The binder covers the exposed edge of a β-strand and the face of a neighboring helix on the target, a tautomerase family protein from Alphaproteobacteria. In the starting design, its first strand pairs with the target's strand edge, while its helix lies along the target's helix. Every structure and effect described here comes from a prediction model, with no measurement of binding.

Target sequence: MPFVSIKYVAENLARDGEGKKNRIADRVATALSEEMGLSKGDVWVTFEGVPAADFYVGPDSVAAIRARKT

Starting binder sequence: SSSSSLDNNVEITLTLRLGDDDDDVVAVVKMYATGGTVRVTVTITDGDDDDDDDVRRVEVSVEASDDFDVFLLLVIELLRKIINIVVWWLKKKK

Predicted starting complex, target first:
């Protein structure tokens, strides 16, 4: 069955993260169910948040990059 | 200040498995979204093909948004379009 993995900087959804994830997962499941003729329950979506301190762009963590942007 | 919305990084991986019986076709859609750019890679692996996996790469500009929610929703709408194309393509390769 369709399996969707969403990797993102965890702090980006920290505020109201459950509500936001619910809406996003529903949109993804709806898109797959409509295009493939599947039940929404056949779609698996995971949210794999990575702390900004652990998410690197080249040699710099997102946490370090954001700290320099004030 | 900065163009802070441009460090909104997300990777979306969609794995589709079709032909579970004798012909296991897998499509993997990877979307790397950062700033106003989304790179999409679609890889279709078909066990009965002698060629390399079919790989399609597309770079699409999306509107930058300060709000990650809005940005992610735009990426999801693009994903919907890509799913439609991939499903159509998989029907052709059956």
């Amino acid at each position: 069955m369709p399996f969707v993995s969403i990797k993102y900087v965890a702090e980006n959804l920290a505020r109201d993260g459950e509500g936001k994830k619910n809406r996003i997962a529903d949109r993804v499941a709806t898109a797959l169910s409509e295009e493939m003729g599947l039940s929404k329950g056949d779609v698996w979506v995971t949210f794999e948040g990575v702390p900004a301190a652990d998410f690197y762009v080249g040699p710099d963590s997102v946490a370090a990059i954001r700290a320099r942007k004030t | 200040s900065s163009s802070s919305s441009l460090d909104n990084n997300v990777e979306i991986t969609l794995t589709l498995r079709l032909g579970d019986d004798d012909d296991d076709v897998v499509a993997v859609v990877k979307m790397y979204a950062t700033g106003g750019t989304v790179r999409v890679t679609v890889t279709i692996t078909d066990g009965d093909d002698d060629d390399d996996d079919d790989v399609r790469r597309v770079e699409v500009s999306v509107e930058a948004s300060d709000d990650f929610d809005v940005f992610l929703l735009l990426v999801i709408e693009l994903l919907r379009k890509i799913i439609n194309i991939v499903v159509w393509w998989l029907k052709k390769k059956k």

Target residues are written as a letter and number (K7), and binder residues are identified by position. Each round mutates the reference, the best design so far, and is compared with it.

## Round 1

The mutations are N to L at position 9, T to R at 13 and R to Y at 80. The asparagine rests on F55, the threonine's backbone pairs with S5, and the arginine touches A31 and forms salt bridges with E34 and E35. The variant comes out far behind in the prediction, with no reliable placement on the target. Losing the salt bridges may contribute, but the three effects cannot be separated.

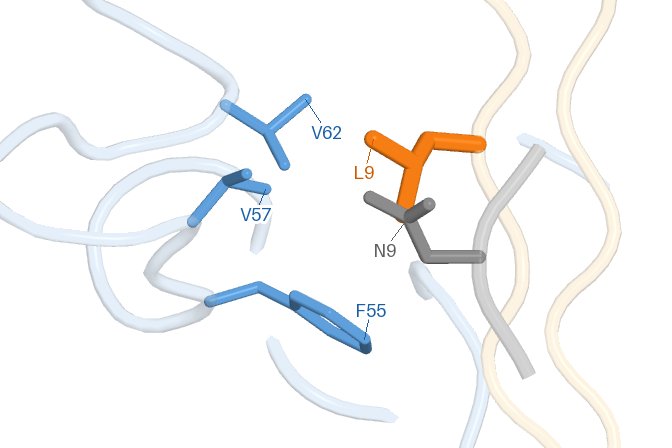
N to L at position 9 near F55, V57 and V62, with the old side chain gray, the new one orange and target residues blue. Throughout, dashed lines are the polar contacts of just the one model drawn; only those that persist from model to model count as bonds in the text.

## Round 2

L to P at position 72 replaces a helix residue that lies against I24. The calculation strongly disfavors it and finds no convincing complex. Proline lacks a backbone NH, so it probably distorts the helix as well as removing the leucine contact.

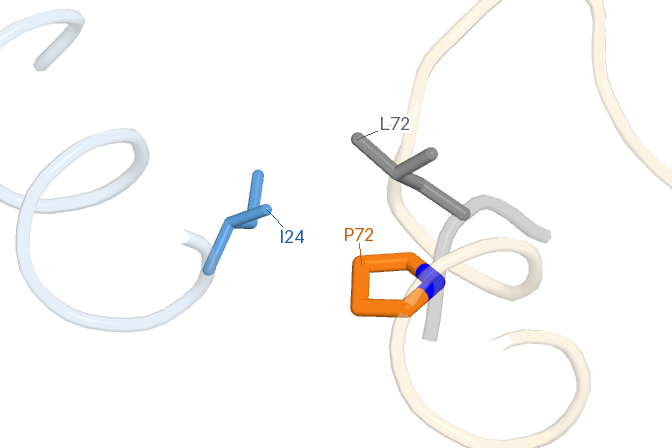
L to P at position 72, overlaid on the reference pose beside I24.

## Round 3

This round combines V to K at position 10, L to F at 14 and L to V at 18. Leucine 14 contacts L32, whereas valine 10 only grazes I6, K7 and Y8, and leucine 18 grazes M36. Predicted affinity decreases sharply, and the binding mode becomes uncertain. A ring at 14 may crowd the interface, although it is not tested alone.

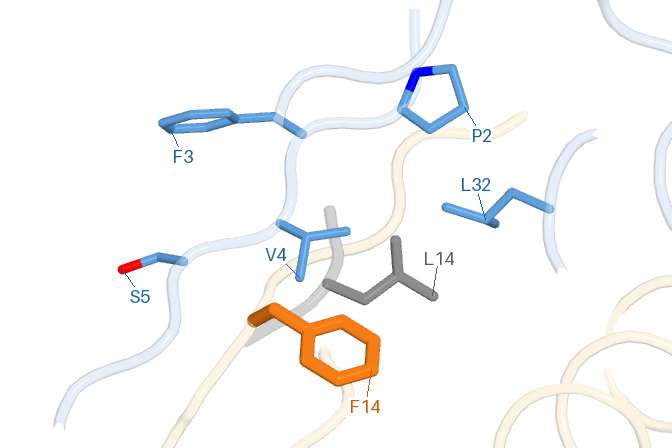
L to F at position 14, overlaid on the reference pose near P2, V4 and L32.

## Round 4

F to T at position 68 exchanges a ring that sits against Y8, N12 and L13. By the model, this variant is much less likely to bind, and it has no dependable pose. Threonine is probably too small to cover that patch.

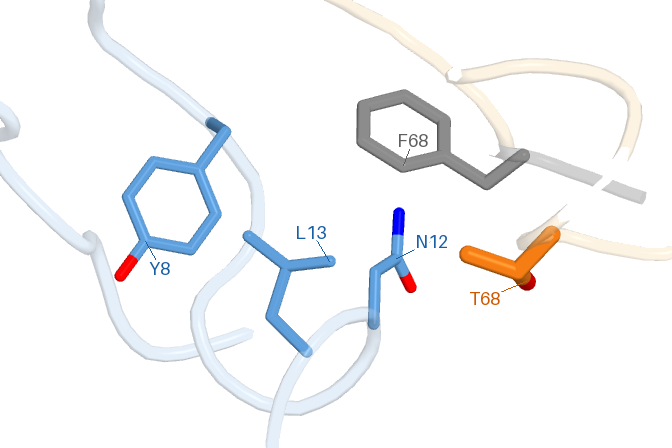
F to T at position 68, with Y8, N12 and L13.

## Round 5

L to S at position 16 alters a strand residue touching P2 and M36. The calculation favors the mutation, and it enters the reference. Serine keeps only P2, but binder leucine 14 now reaches P2 and isoleucine 83 reaches M36. The smaller side chain may let these neighbors settle closer to the target.

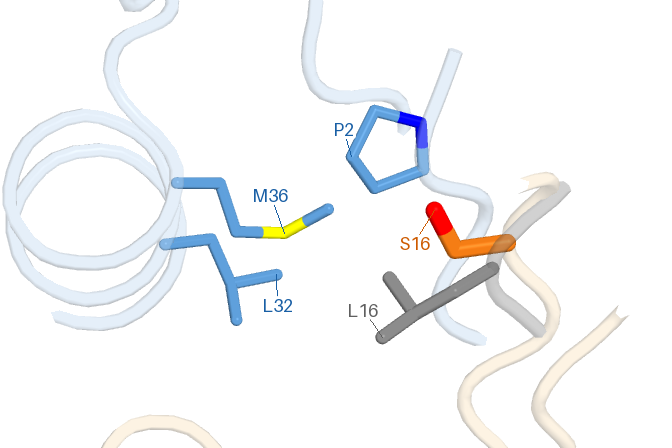
L to S at position 16, with P2, L32 and M36.

## Round 6

L to I at position 14 changes a side chain contacting P2, V4 and L32. The variant comes out behind in the prediction. Isoleucine retains V4 and L32 but loses P2, and new contacts from binder positions 76 to I24 and 83 to E35 do not compensate. Branching nearer the backbone seems to fit this spot less well.

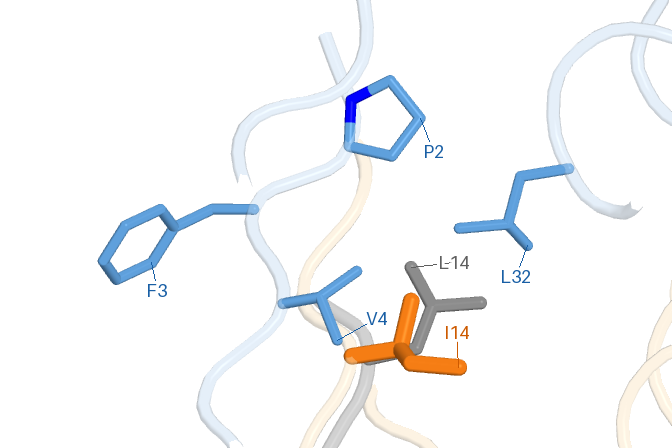
L to I at position 14, with P2, V4 and L32.

## Round 7

L to D at position 6 accompanies D to E at 69. The loop leucine merely brushes V57, and the aspartate lies against K20. Predicted affinity increases, and both mutations are kept. Aspartate 6 has no stable contact here, while glutamate 69 touches K20, R23 and I24 and forms a salt bridge with R23. Its extra methylene plausibly provides the reach, though this round cannot apportion credit.

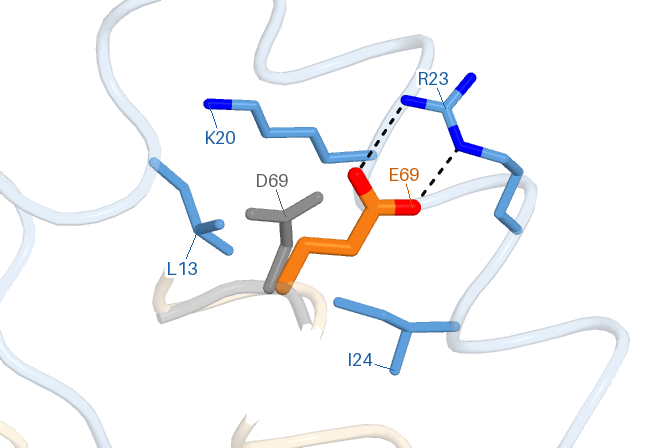
D to E at position 69, with K20, R23 and I24.

## Round 8

The mutations are E to D at position 11, E to L at 69 and L to N at 72. Glutamate 11 pairs with K7 through both backbone and charge, glutamate 69 engages K20, R23 and I24, and leucine 72 meets I24. Together they are expected to hurt badly, and no trustworthy pose emerges. Shortening one acid, removing another and putting an amide against a hydrophobic residue could each be costly.

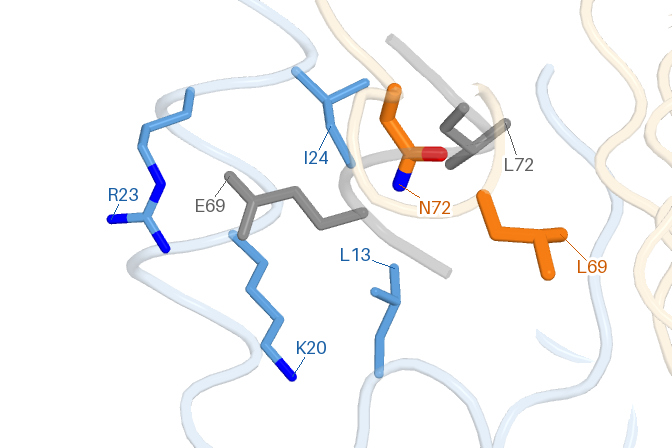
E to L at position 69 and L to N at 72, overlaid on the reference pose near R23 and I24.

## Round 9

T to F at position 15 is joined by L to Y at 18 and R to H at 80. The original residues respectively pair with the F3 backbone, touch M36, and contact A31 while bridging to E34 and E35. The set is heavily disfavored by the calculation. Backbone pairing survives, but tyrosine loses M36, and histidine, still against A31, offers a hydrogen bond to E35 in place of the salt bridges. Binder positions 14 and 16 also release P2, and 69 releases I24. The shorter, mostly neutral histidine is one likely cause.

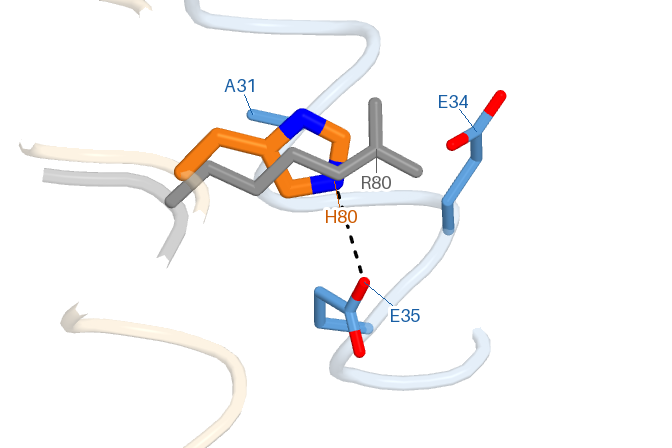
R to H at position 80, with A31, E34 and E35.

## Round 10

L to K at position 18 and E to R at 69 replace the contact with M36 and the acid that meets K20, R23 and I24. The model makes binding far less likely and cannot place the binder with confidence. Arginine may be repelled by K20 and R23, and lysine may be a poor partner for M36.

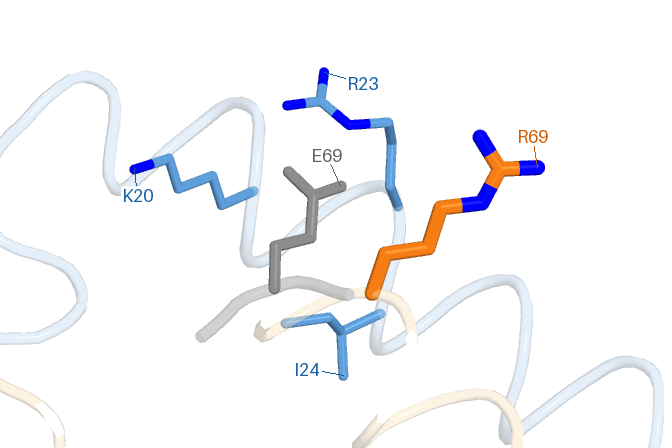
E to R at position 69, overlaid on the reference pose near K20, R23 and I24.

## Round 11

This round makes F to Y at position 68, I to L at 83 and N to R at 84. The phenylalanine touches Y8, N12 and L13, the isoleucine touches L32 and M36, and the asparagine hydrogen-bonds to E35. The variant comes out ahead in the prediction and becomes the reference.

Tyrosine preserves the ring's contacts and adds a hydrogen bond to the V9 backbone, leucine adds a contact with E35, and arginine forms a salt bridge with E35. Elsewhere, binder position 7 gains a salt bridge with K69 and position 9 reaches V62, while 14 loses L32. Adding polar interactions while keeping the helix's packing may explain the gain, which belongs to the trio as a whole.

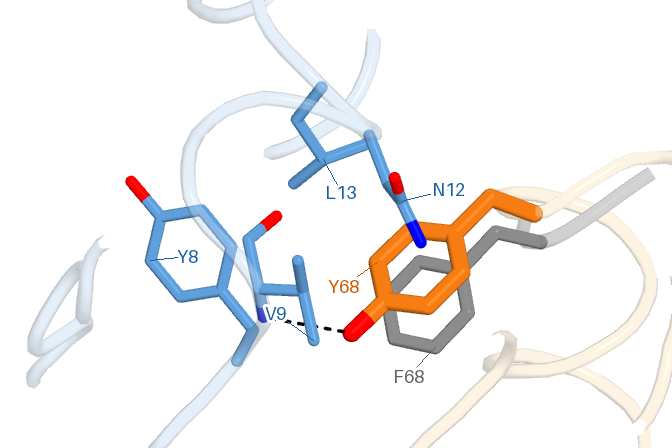
F to Y at position 68, with Y8, V9, N12 and L13.

## Round 12

N to L at position 9 is paired with V to L at 75. The asparagine contacts F55 and V62, and the valine has no regular target partner. Predicted affinity decreases. Leucine 9 adds V57 and position 75 still makes no lasting contact, but binder valine 10 loses Y8. The strand may shift, or the mutation at 75 may disturb the binder's own packing.

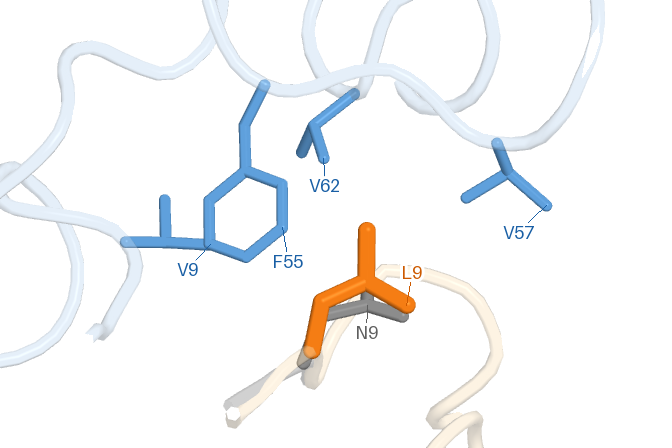
N to L at position 9, with F55, V57 and V62.

## Round 13

L to W at position 72 replaces a side chain lying against L13 and I24. The mutation is expected to hurt considerably. Tryptophan keeps I24 but trades L13 for I6. Binder position 14 regains L32 and loses V4, position 10 loses Y8, and position 3 loses a hydrogen bond with K69. The bulky indole probably pushes the binder out of its fit.

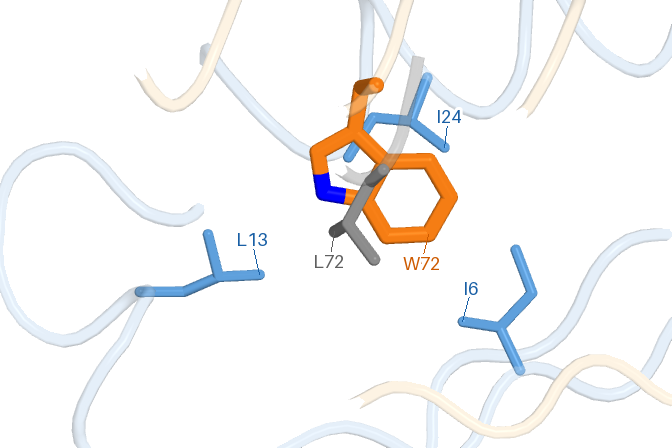
L to W at position 72, with I6, L13 and I24.

## Round 14

The mutations are T to V at position 15, whose backbone pairs with F3, and K to R at 91, which has no consistent target contact. The prediction is essentially unchanged, so the reference stays. Valine maintains the pairing and arginine finds no partner, though binder position 3 loses its bond with K69. The threonine hydroxyl appears dispensable.

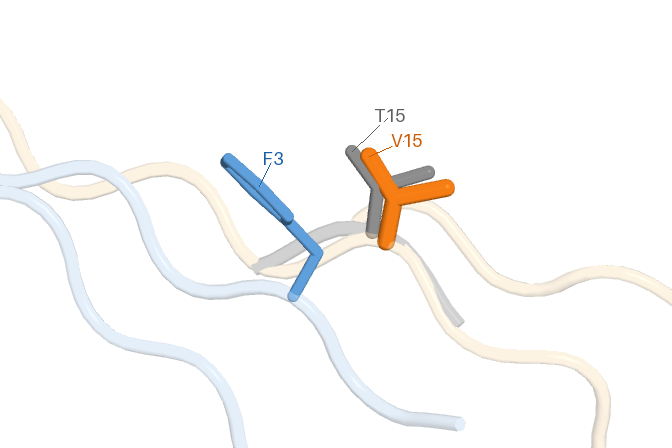
T to V at position 15, beside F3.

## Round 15

Y to P at position 68 exchanges the residue that touches Y8, N12 and L13 and bonds to the V9 backbone. The calculation disfavors it. Proline retains only N12, and binder positions 3, 7 and 9 lose links to K69, N12 and V62, respectively. Loss of the aromatic ring is again the likely cause, but the contacts do not explain why proline costs less than threonine did.

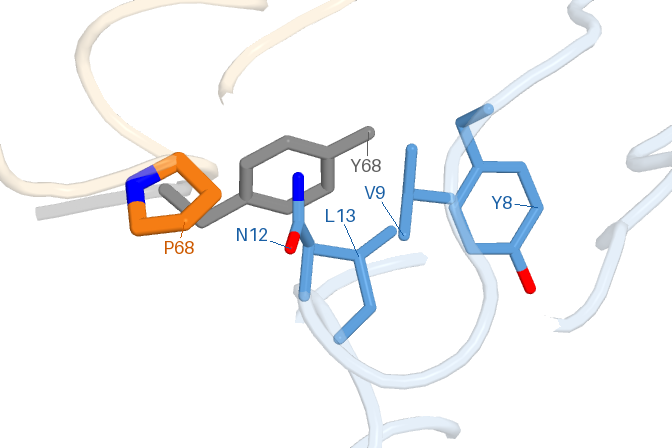
Y to P at position 68, with Y8, V9, N12 and L13.

## Round 16

D to N at position 7 comes with Y to S at 68. The aspartate forms salt bridges with R66 and K69 and a backbone hydrogen bond with N12, while the tyrosine engages Y8, V9, N12 and L13. The pair falls far behind in the prediction, leaving no credible pose. Losing the ring could suffice, so the value of the charge at 7 remains unresolved.

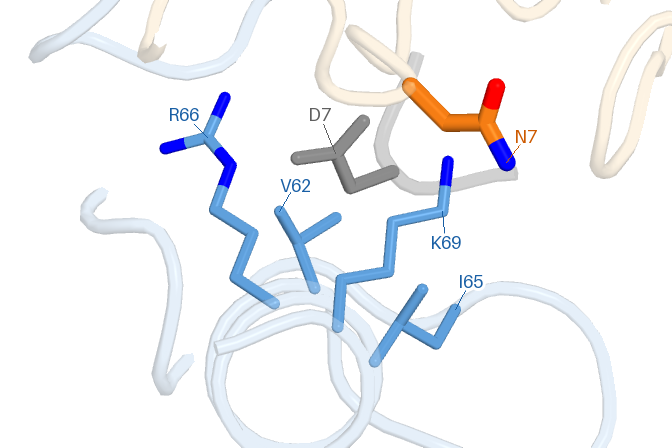
D to N at position 7, with V62, I65, R66 and K69.

## Round 17

D to N at position 66 concerns a loop residue with no persistent target contact. Predicted affinity stays about level, and the mutation is not retained. Asparagine likewise finds no partner, suggesting that this charge matters little.

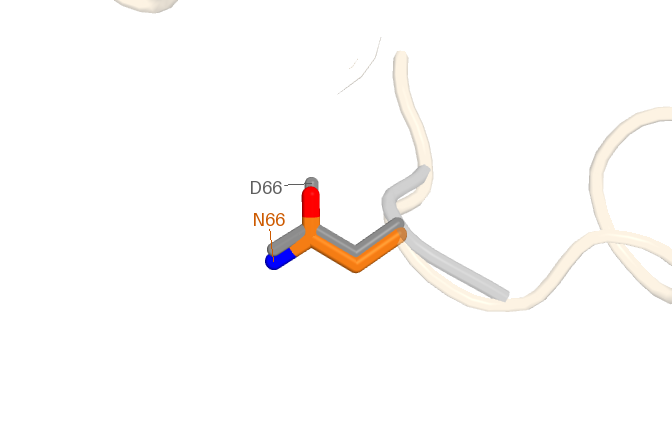
D to N at position 66, with no target residue near enough to show.

## Round 18

E to D at position 69 shortens the acid that touches K20 and I24 and bridges to R23. By the model, binding becomes less likely. Aspartate keeps only K20. Because the charge is the same, this single mutation points to length as glutamate's advantage, supporting the reading of round 7.

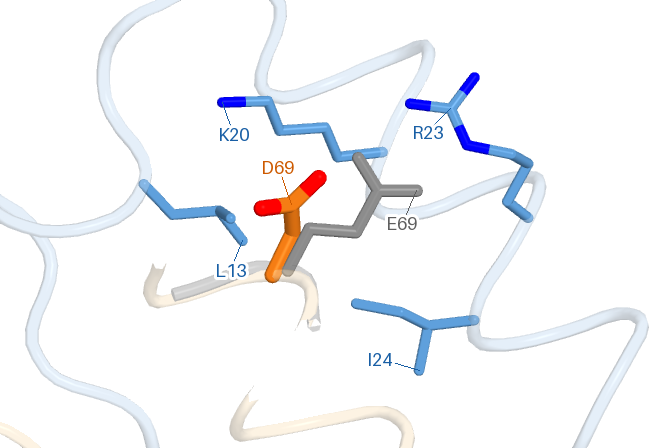
E to D at position 69, with K20, R23 and I24.

## Round 19

T to I at position 15 is combined with L to K at 73 and I to K at 76. The threonine's backbone pairs with F3, the leucine contacts I24 and R27, and the isoleucine contacts R27 and V28. Predicted affinity drops steeply, with no well-defined complex. Since valine is tolerated at 15, the lysines are the likelier cause, placing positive charge against hydrophobic residues and beside R27.

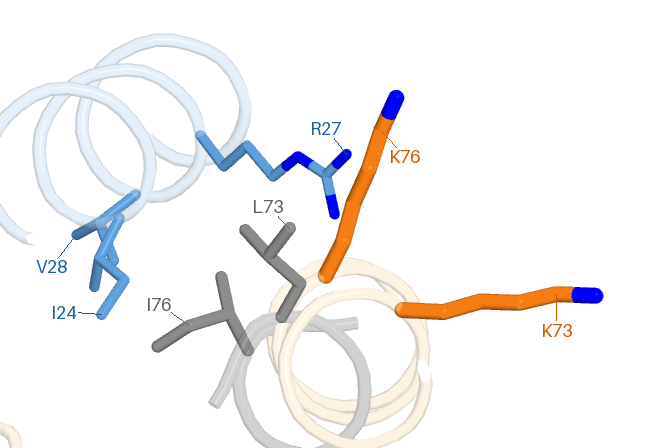
L to K at position 73 and I to K at 76, with I24, R27 and V28.

## The final design and the target's preferences

The best design is the reference from round 11, which comes out far ahead of the start in the prediction and has a confidently modelled interface. It carries L to D at position 6, L to S at 16, F to Y at 68, D to E at 69, I to L at 83 and N to R at 84.

Final binder sequence: SSSSSDDNNVEITLTSRLGDDDDDVVAVVKMYATGGTVRVTVTITDGDDDDDDDVRRVEVSVEASDDYEVFLLLVIELLRKILRIVVWWLKKKK

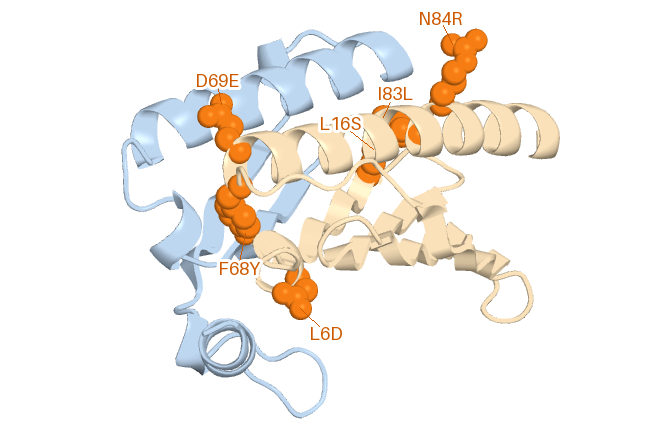
The final complex, with the target pale blue, the binder pale orange and side chains that differ from the start as orange spheres.

The predictions favor a strand that pairs with K7, S5 and F3 through binder positions 11, 13 and 15, with leucine at 14 and a small residue such as serine at 16. On the helix, they favor an aromatic ring at 68 against Y8, N12 and L13, and leucine at 72 against L13 and I24. The best design also keeps aliphatic residues at 73, 76 and 83 along the stretch from I24 to M36.

Complementary charges surround this core. Glutamate at 69 reaches R23 where aspartate falls short. With support only from contacts and combined mutations, arginines at 80 and 84 suit the acidic E34 and E35 patch, glutamate at 11 suits K7, and aspartates at 6 and 7 suit the basic R66 and K69 patch.

The calculations argue against small residues at 68, proline or tryptophan at 72, and isoleucine at 14. Less directly, they argue against positive charge at 69, 73 or 76, facing the target's K20, R23 and R27.